Mutating a nanobody against S-adenosylmethionine tRNA ribosyltransferase

The target is S-adenosylmethionine tRNA ribosyltransferase from Alphaproteobacteria, possibly a single domain of it: MSPGRADIRAALLALAARRGPGKTFCPSEVARGLAADWRALMPEIRAEAARLQAEGHLQGFQRGRPVDPATARGPIRLGLPRG

The starting binder is a 126-residue nanobody (VHH): QVQLVESGGGLVQPGGSLRLSCAASGFTFSIERVRGMGWFRQAPGQGLEAVAAIHWYFGLTYYADSVKGRFTISRDNSKNTLYLQMNSLRAEDTAVYYCAASADWRGFTERRVLYWGQGTLVTVSS

The two are predicted to dock like this:
């Protein structure tokens, strides 16, 4: 059974909380932690990260600047919102 | 040398509680190799049943329907120790309980187990 949306959401929030304010993580760390076939999860992880960002629970970054996880091209980082 | 050592089993009356521990040593937990730890049990004359599992890194949990609301799985990452708090015990919980470390955490199955403990007996009887 593959990870679902709820698993992805919970893992993103857990990792963000574990890292704490001012720290970021790569979305692939969540994917690798959830499944061996982790690359297949990456689109769903990005989509859930965007939903969490819209809710104010997570934020995407690229080169240190805020980005939309759903639309940003290339590698991004995720973390707790900066305030 | 990988070892999982269970403790905390014993005889308890129905309605009672026990806390199982599993001390892990001899391997490096990594997000890609050991994704979950958990407990299986085997009642006399029965096959193995997955009881509860926890994602090693993210702390996501799974419980068999037969134990939901009564059992709580947890871990202490600093001590590499897994716990199972068993409350409201019933006669049908009588079994040998095995600690397991697995490459998978969802659909926690014996086929995906990388390391097994030796088991600890829990007897629930009047």
């Amino acid at each position: 059974m593959s990870p679902g949306r709820a698993d992805i959401r919970a893992a993103l929030l857990a990792l963000a909380a574990r890292r704490g304010p001012g720290k970021t993580f790569c979305p692939s760390e969540v994917a690798r932690g959830l499944a061996a076939d982790w690359r297949a999860l990456m689109p769903e992880i990005r989509a859930e990260a965007a939903r969490l960002q819209a809710e104010g629970h997570l934020q995407g970054f690229q080169r240190g600047r805020p980005v939309d996880p759903a639309t940003a091209r290339g590698p991004i980082r995720l973390g707790l919102p900066r305030g | 040398q990988v070892q999982l050592v269970e403790s905390g089993g014993g005889l308890v009356q129905p309605g009672g509680s026990l806390r199982l521990s599993c001390a892990a040593s001899g391997f490096t937990f990594s997000i890609e190799r050991v994704r979950g730890m958990g407990w299986f049990r085997q009642a006399p004359g029965q096959g193995l049943e997955a009881v509860a599992a926890i994602h090693w890194y993210f702390g996501l949990t799974y419980y068999a329907d037969s134990v939901k609301g009564r059992f709580t799985i947890s871990r202490d990452n600093s001590k590499n120790t897994l716990y199972l708090q068993m409350n409201s015990l019933r006669a049908e919980d009588t079994a040998v309980y095995y600690c397991a470390a697995s490459a998978d955490w969802r659909g926690f199955t014996e086929r995906r187990v990388l390391y097994w403990g030796q088991g600890t007996l829990v007897t629930v009887s009047s």

The site is mostly helical. Target A10, A11, A14, L15, V30, G33 and L34 form a nonpolar patch, accompanied by the charged D7, R18, R19, E29 and R32. Target loops add M1, S2, P3, A35 and A36. The nanobody meets this surface with its three binding loops, CDR1, CDR2 and CDR3.

All structures and binding effects here come from prediction rather than measurement. Numbering runs sequentially along each chain, not by an antibody scheme. Each candidate mutates the working design, meaning the best binder so far.

1. Q: In CDR1, binder R35 hydrogen-bonds to the backbone of target R32, G33 and A35, and rests against that alanine. What does R35Y do?
A: Computed binding goes down, and the starting design stays. The candidate cannot be placed reliably on the target. A likely reason is that tyrosine's single hydroxyl cannot replace arginine's several hydrogen bonds, which seem to matter in this design.

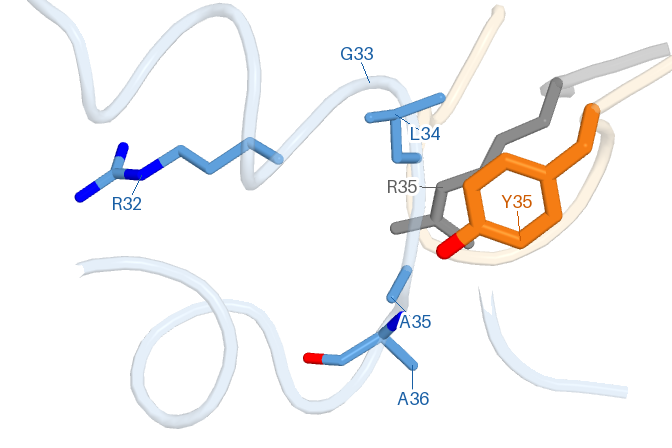
R35Y is shown with target R32 through A36, with the old side chain gray, the new one orange and target residues blue. Only one of the repeated predictions is pictured each time, with dashes for its possible hydrogen bonds; the description keeps to bonds found in a majority of the models.

2. Q: Binder Y57 in CDR2 touches target L15 and R18, and hydrogen-bonds to R18 through its backbone and to E29. Binder R106 in CDR3 touches target M1 and forms a salt bridge with D7. How does Y57N/R106Y fare?
A: It is predicted to bind far more weakly and is dropped. No dependable binding geometry emerges. Losing the ring at 57 or the charge at 106 could each be costly, and the pair does not separate them.

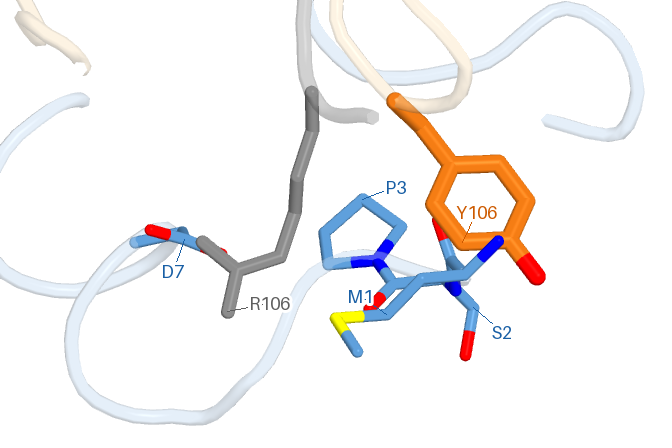
R106Y, with the candidate laid onto the earlier design's pose, appears beside target M1, S2, P3 and D7.

3. Q: In CDR2, binder F58 sits among target A11, L15, V30, G33 and L34, while binder L60 touches target A10. What follows from F58Y/L60F?
A: The candidate underperforms badly in silico and is set aside. Its placement is uncertain. A hydroxyl may be unwelcome in the nonpolar patch, or a ring at 60 may crowd the helix.

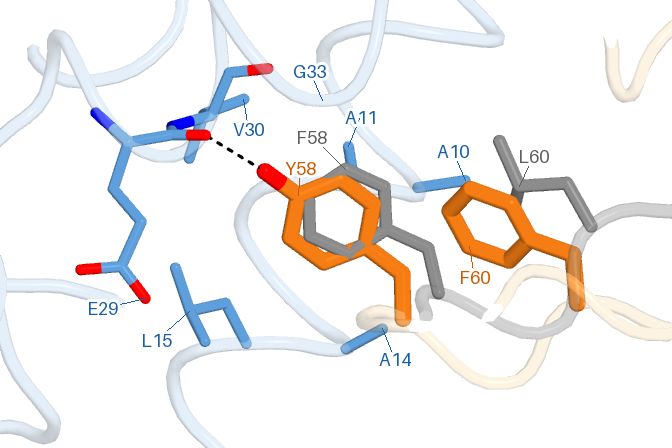
F58Y/L60F is shown with target A10, A11, A14, L15, E29, V30 and G33.

4. Q: R35G removes the binder side chain that bonds to the backbone of target R32, G33 and A35. What is the effect?
A: Computed binding falls sharply, so arginine stays. The model finds no convincing complex. Glycine offers no substitute contacts and may also make CDR1 more flexible.

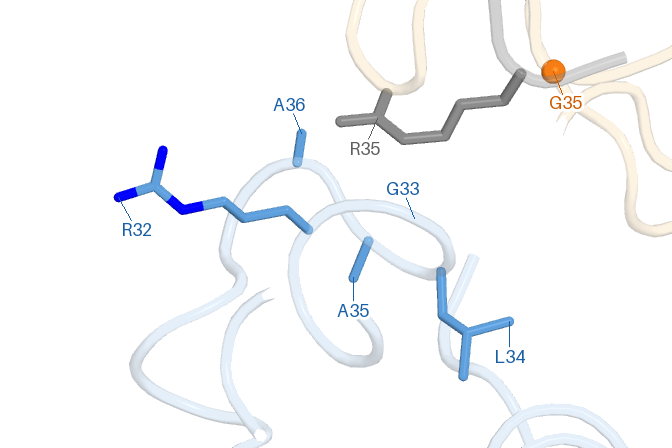
R35G appears beside target R32 through A36.

5. Q: Binder L60 lies against target A10. What happens when L60M puts an unbranched nonpolar side chain there?
A: The candidate is predicted to bind more tightly and becomes the working design. Binder M60 reaches both target A10 and A11, and binder R35 gains contact with target L34. Methionine's flexibility plausibly lets it follow the shallow alanine surface in this pose.

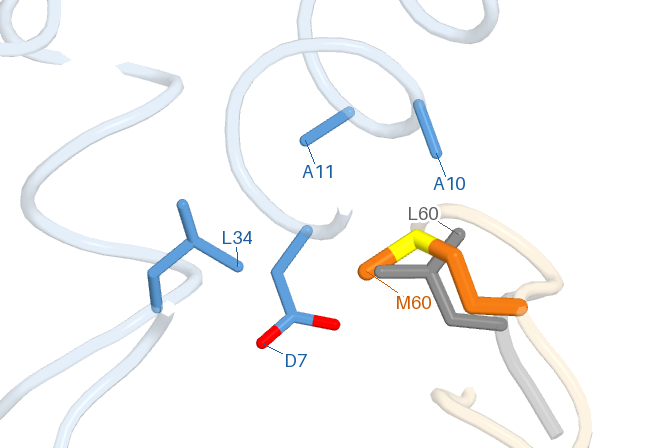
L60M is shown with target D7, A10, A11 and L34.

6. Q: In the working design, binder Y62 in CDR2 hydrogen-bonds to target D7, while binder R106 pairs with that same aspartate and touches target M1. What does Y62F/R106E do?
A: It is predicted to bind worse and is not kept. Binder F62 has no lasting contact, and binder E106 touches target M1 and S2, bonding to the S2 backbone. Binder E32 and W105 lose their packing against target R32 and L34, respectively. Both mutations take a polar partner from target D7, which probably explains the decline.

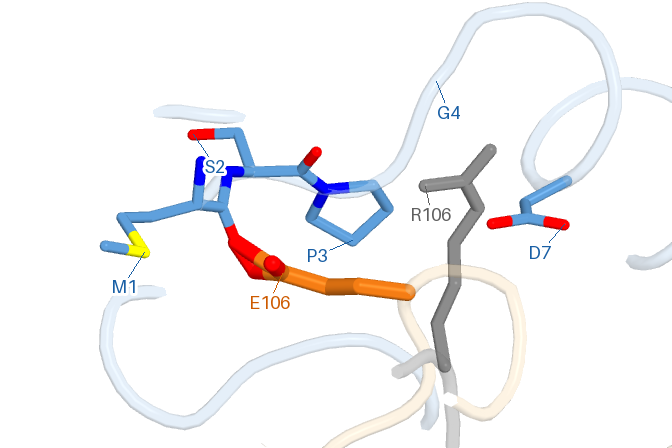
R106E appears with target M1, S2, P3, G4 and D7.

7. Q: Binder F58 covers the target's nonpolar patch, whereas binder D104 in CDR3 makes no regular contact. How does F58I/D104N compare?
A: Computed binding drops steeply, and both mutations are discarded. There is no trustworthy pose to inspect. Isoleucine may cover the patch less well than a flat ring, although an effect of D104N on loop shape cannot be excluded.

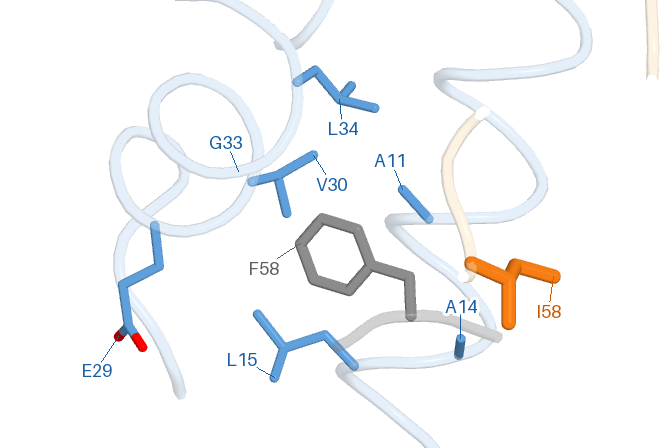
F58I is shown among target A11, A14, L15, E29, V30, G33 and L34.

8. Q: Binder R35 now touches target L34 and A35, besides bonding to the nearby backbone. What comes of the nonpolar replacement R35I?
A: This candidate is predicted to bind much worse, leaving the working design unchanged. Its position on the target is unresolved. Isoleucine's side chain cannot supply the hydrogen bonds on which this version of the binder appears to depend.

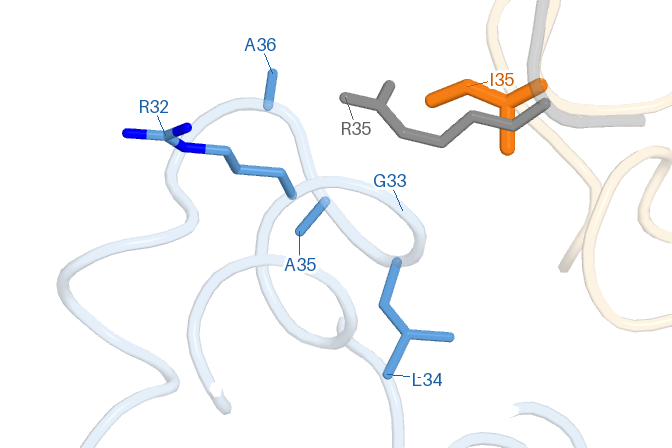
R35I is drawn with target R32 through A36.

9. Q: In CDR1, binder I31 touches target G33, and binder R35 bonds to the backbone of target R32, G33 and A35. What about I31S/R35F?
A: The pair underperforms in silico and is dropped. Binder F35 lies along target G33 through A36 without those hydrogen bonds, and binder S31 makes no consistent contact. Binder E32 loses its salt bridge to target R32, and binder F58 loses target L15. The ring's contacts apparently do not repay these losses, though either mutation could be responsible.

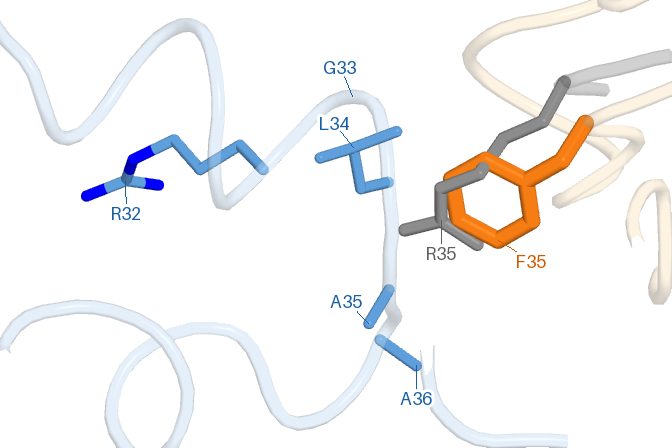
R35F is shown alongside target R32 through A36.

10. Q: R35T puts a short, hydroxyl-bearing side chain where the binder's arginine reaches the backbone of target R32, G33 and A35. How does it fare?
A: It is predicted to bind far more weakly and is rejected. The modelled arrangement is unreliable, but threonine is presumably too short to reproduce arginine's bonds.

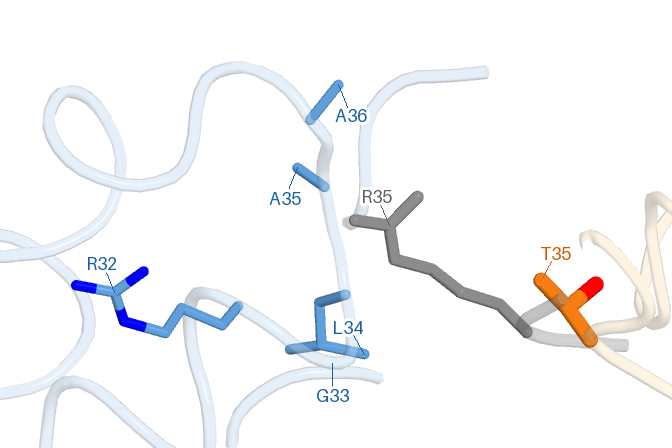
R35T appears with target R32 through A36.

11. Q: Binder E32 in CDR1 forms a salt bridge with target R32, and binder H55 in CDR2 hydrogen-bonds to the backbone of target G33. What happens when E32D/H55N makes both smaller?
A: Computed binding goes up, and both mutations join M60 in the working design. Binder D32 only grazes target R32, while binder N55 keeps the bond to target G33. Binder R35 loses its own bond to that glycine but reaches target A36, and binder I31 gains target R32. Asparagine may make the same bond with an easier fit, though this pair alone cannot assign credit.

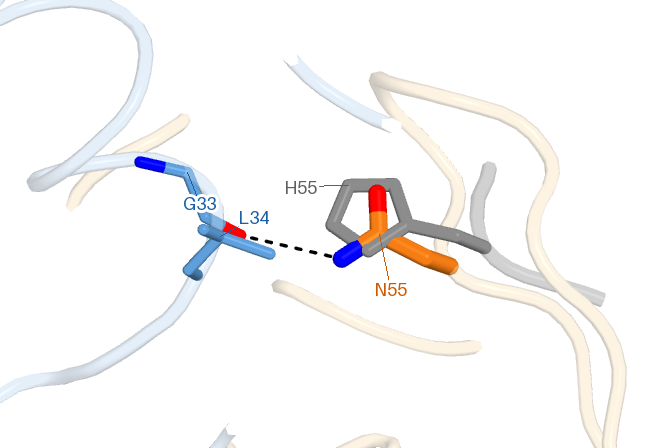
H55N is shown with target G33 and L34.

12. Q: Binder F108 in CDR3 has no persistent contact with the target. What does adding a hydroxyl through F108Y do?
A: The candidate is predicted to bind worse, so phenylalanine stays. Binder Y108 also stays clear of the target, but other contacts shift. Binder R106 loses its salt bridge to target D7, which gains a hydrogen bond from binder Y62, and binder W105 trades its backbone partner from target L34 to M1. This suggests an indirect effect on how CDR3 sits.

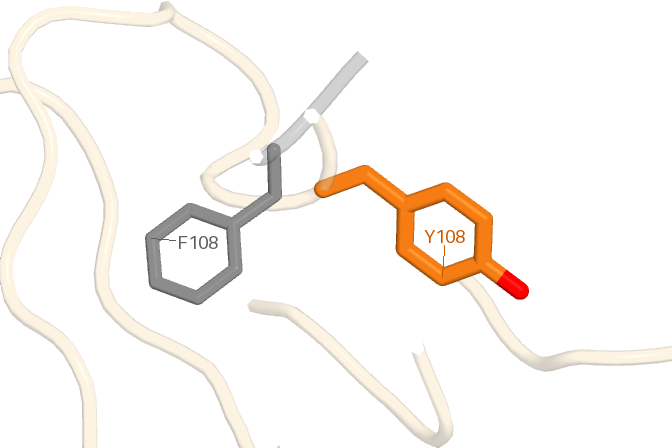
F108Y is shown with no target residue near enough to draw.

13. Q: Binder Y57 hydrogen-bonds to target E29 and, through its backbone, to target R18. What does Y57K change?
A: Computed binding is about the same, and tyrosine is retained. Binder K57 keeps the backbone bond and forms a salt bridge with target E29. Meanwhile, binder I31 loses target R32 and G33, and binder M60 loses target A11. Either side chain seems able to partner the glutamate, with any gain from charge perhaps offset elsewhere.

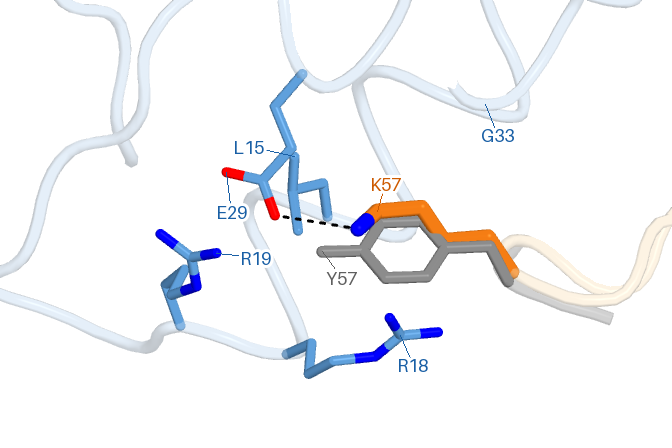
Y57K appears among target L15, R18, R19, E29 and G33.

14. Q: Binder Y57 bonds to target E29 and R18. Binder W105 in CDR3 rests against target D7 and L34 and hydrogen-bonds to the L34 backbone. What is the result of Y57L/W105D?
A: It underperforms by a wide margin in silico and is discarded. No credible pose results. Leucine's side chain cannot bond to target E29, and aspartate replaces a broad ring with negative charge near target D7, so either could contribute.

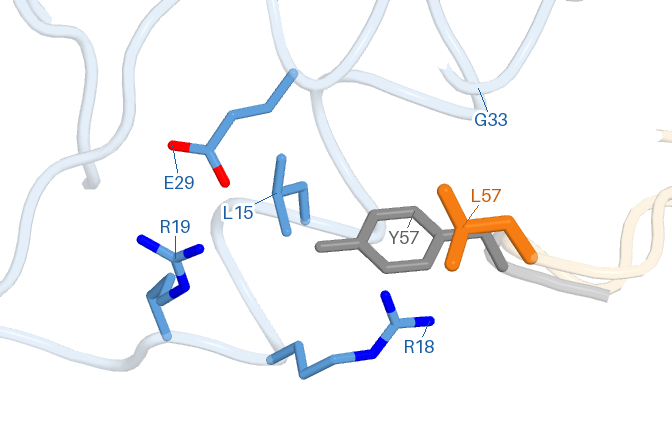
Y57L is shown with target L15, R18, R19, E29 and G33.

15. Q: Binder D32 just brushes target R32, while binder W105 contacts target D7 and L34. How does D32W/W105R do?
A: It is predicted to bind much more weakly, and neither mutation is kept. The complex is too uncertain to read. Arginine might seem a match for target D7, but may not replace the tryptophan's flat surface. New bulk at binder position 32 is another possible cause.

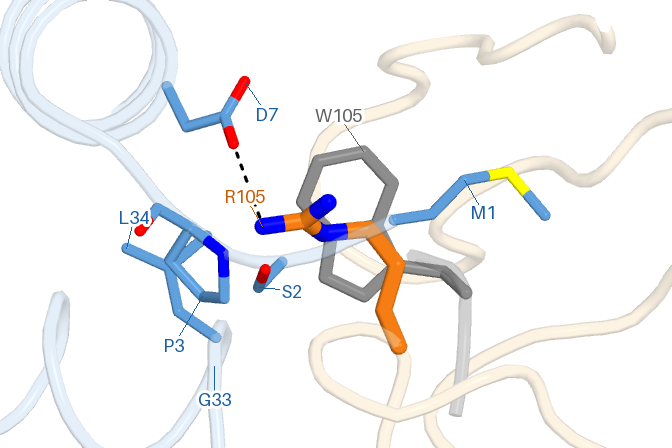
W105R is drawn with target M1, S2, P3, D7, G33 and L34.

16. Q: Binder D32 scarcely reaches target R32. What happens when D32E restores the longer acid?
A: Predicted binding hardly changes, so D32 remains. The salt bridge to target R32 returns, while binder M60 loses target A11. The bridge apparently brings little net benefit, which points to H55N as the source of the gain in candidate 11.

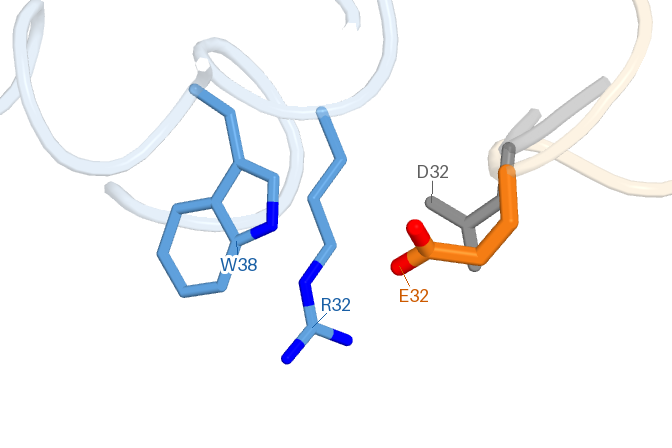
D32E is shown with target R32 and W38.

17. Q: Binder R35 now bonds to the backbone of target R32 and touches target G33, A35 and A36. Binder M60 touches target A10 and A11. What does R35V/M60L do?
A: It outperforms the working design in silico and replaces it. Binder V35 nestles against target A35 and A36, binder L60 now meets target D7, and binder Y57 gains target G33. Valine plausibly suits the two alanines, yet the similar isoleucine and threonine fare poorly in designs carrying E32 and H55. Perhaps binder N55 makes the arginine dispensable. Neither mutation is tested alone, so the gain belongs to the pair.

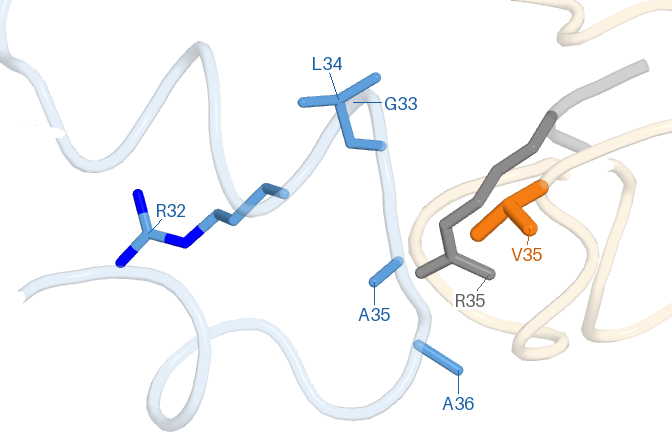
R35V appears beside target R32 through A36.

18. Q: Binder N55 hydrogen-bonds to the backbone of target G33, as the starting histidine does. What follows from N55H?
A: Computed binding goes down sharply, and asparagine stays. The binder no longer settles into a clear pose. Histidine is workable alongside binder R35 but apparently not alongside V35, suggesting that the two positions, which meet the same stretch of target, depend on each other.

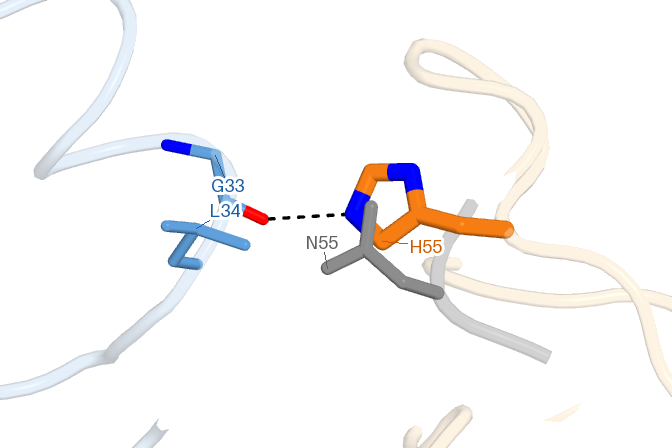
N55H is drawn with target G33 and L34.

19. Q: Binder A103 in CDR3 makes only glancing contact with target A36. What does the larger side chain of A103V do?
A: The candidate is predicted to bind about equally well, and alanine is kept. Binder V103 still only skims target A36, so the added bulk probably covers little new surface.

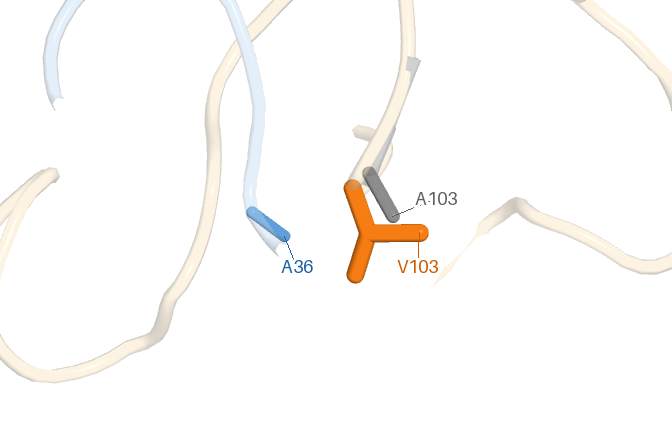
A103V is shown with target A36.

The best design overall is candidate 17: QVQLVESGGGLVQPGGSLRLSCAASGFTFSIDRVVGMGWFRQAPGQGLEAVAAINWYFGLTYYADSVKGRFTISRDNSKNTLYLQMNSLRAEDTAVYYCAASADWRGFTERRVLYWGQGTLVTVSS

It differs from the start by E32D/R35V/H55N, since position 60 has returned to leucine. It is predicted to bind far better than the starting nanobody, with moderate confidence in the modelled interface.

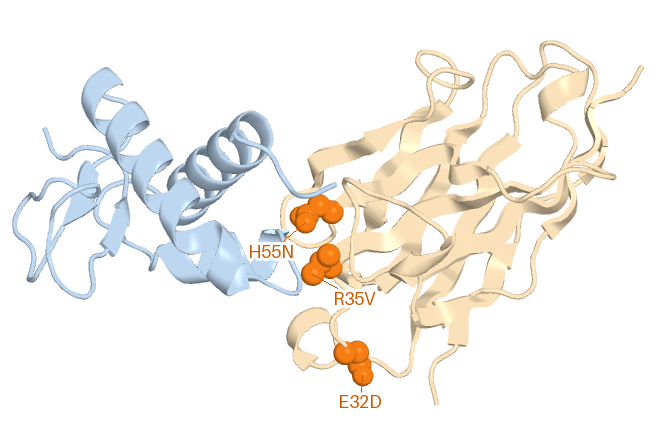
The whole final complex shows the target in pale blue, the binder in pale orange and the side chains of E32D/R35V/H55N as orange spheres.

What does this target want from a binder? The predictions favor an aromatic core, with binder F58 on target A11, V30, G33 and L34, and binder W105 against target P3 and D7 while bonding to the L34 backbone. Every candidate that changes either ring is predicted to bind far worse, although each carries a second mutation.

Around that core, they favor partners for the target's acids. Binder R106 forms a salt bridge with target D7, next to a backbone bond between binder G107 and target M1. Either tyrosine or lysine at binder position 57 can serve target E29. Along target G33 through A36, the favored combination is a compact hydrogen-bond donor, binder N55, with a small nonpolar side chain, binder V35. Binder position 60 accommodates leucine or methionine depending on context, 32 takes either acid, and 103 takes alanine or valine.

The predictions argue against leaving target D7 without a polar partner, adding a hydroxyl to binder F108, or replacing binder R35 while histidine occupies position 55. They favor choosing binder positions 35 and 55 together.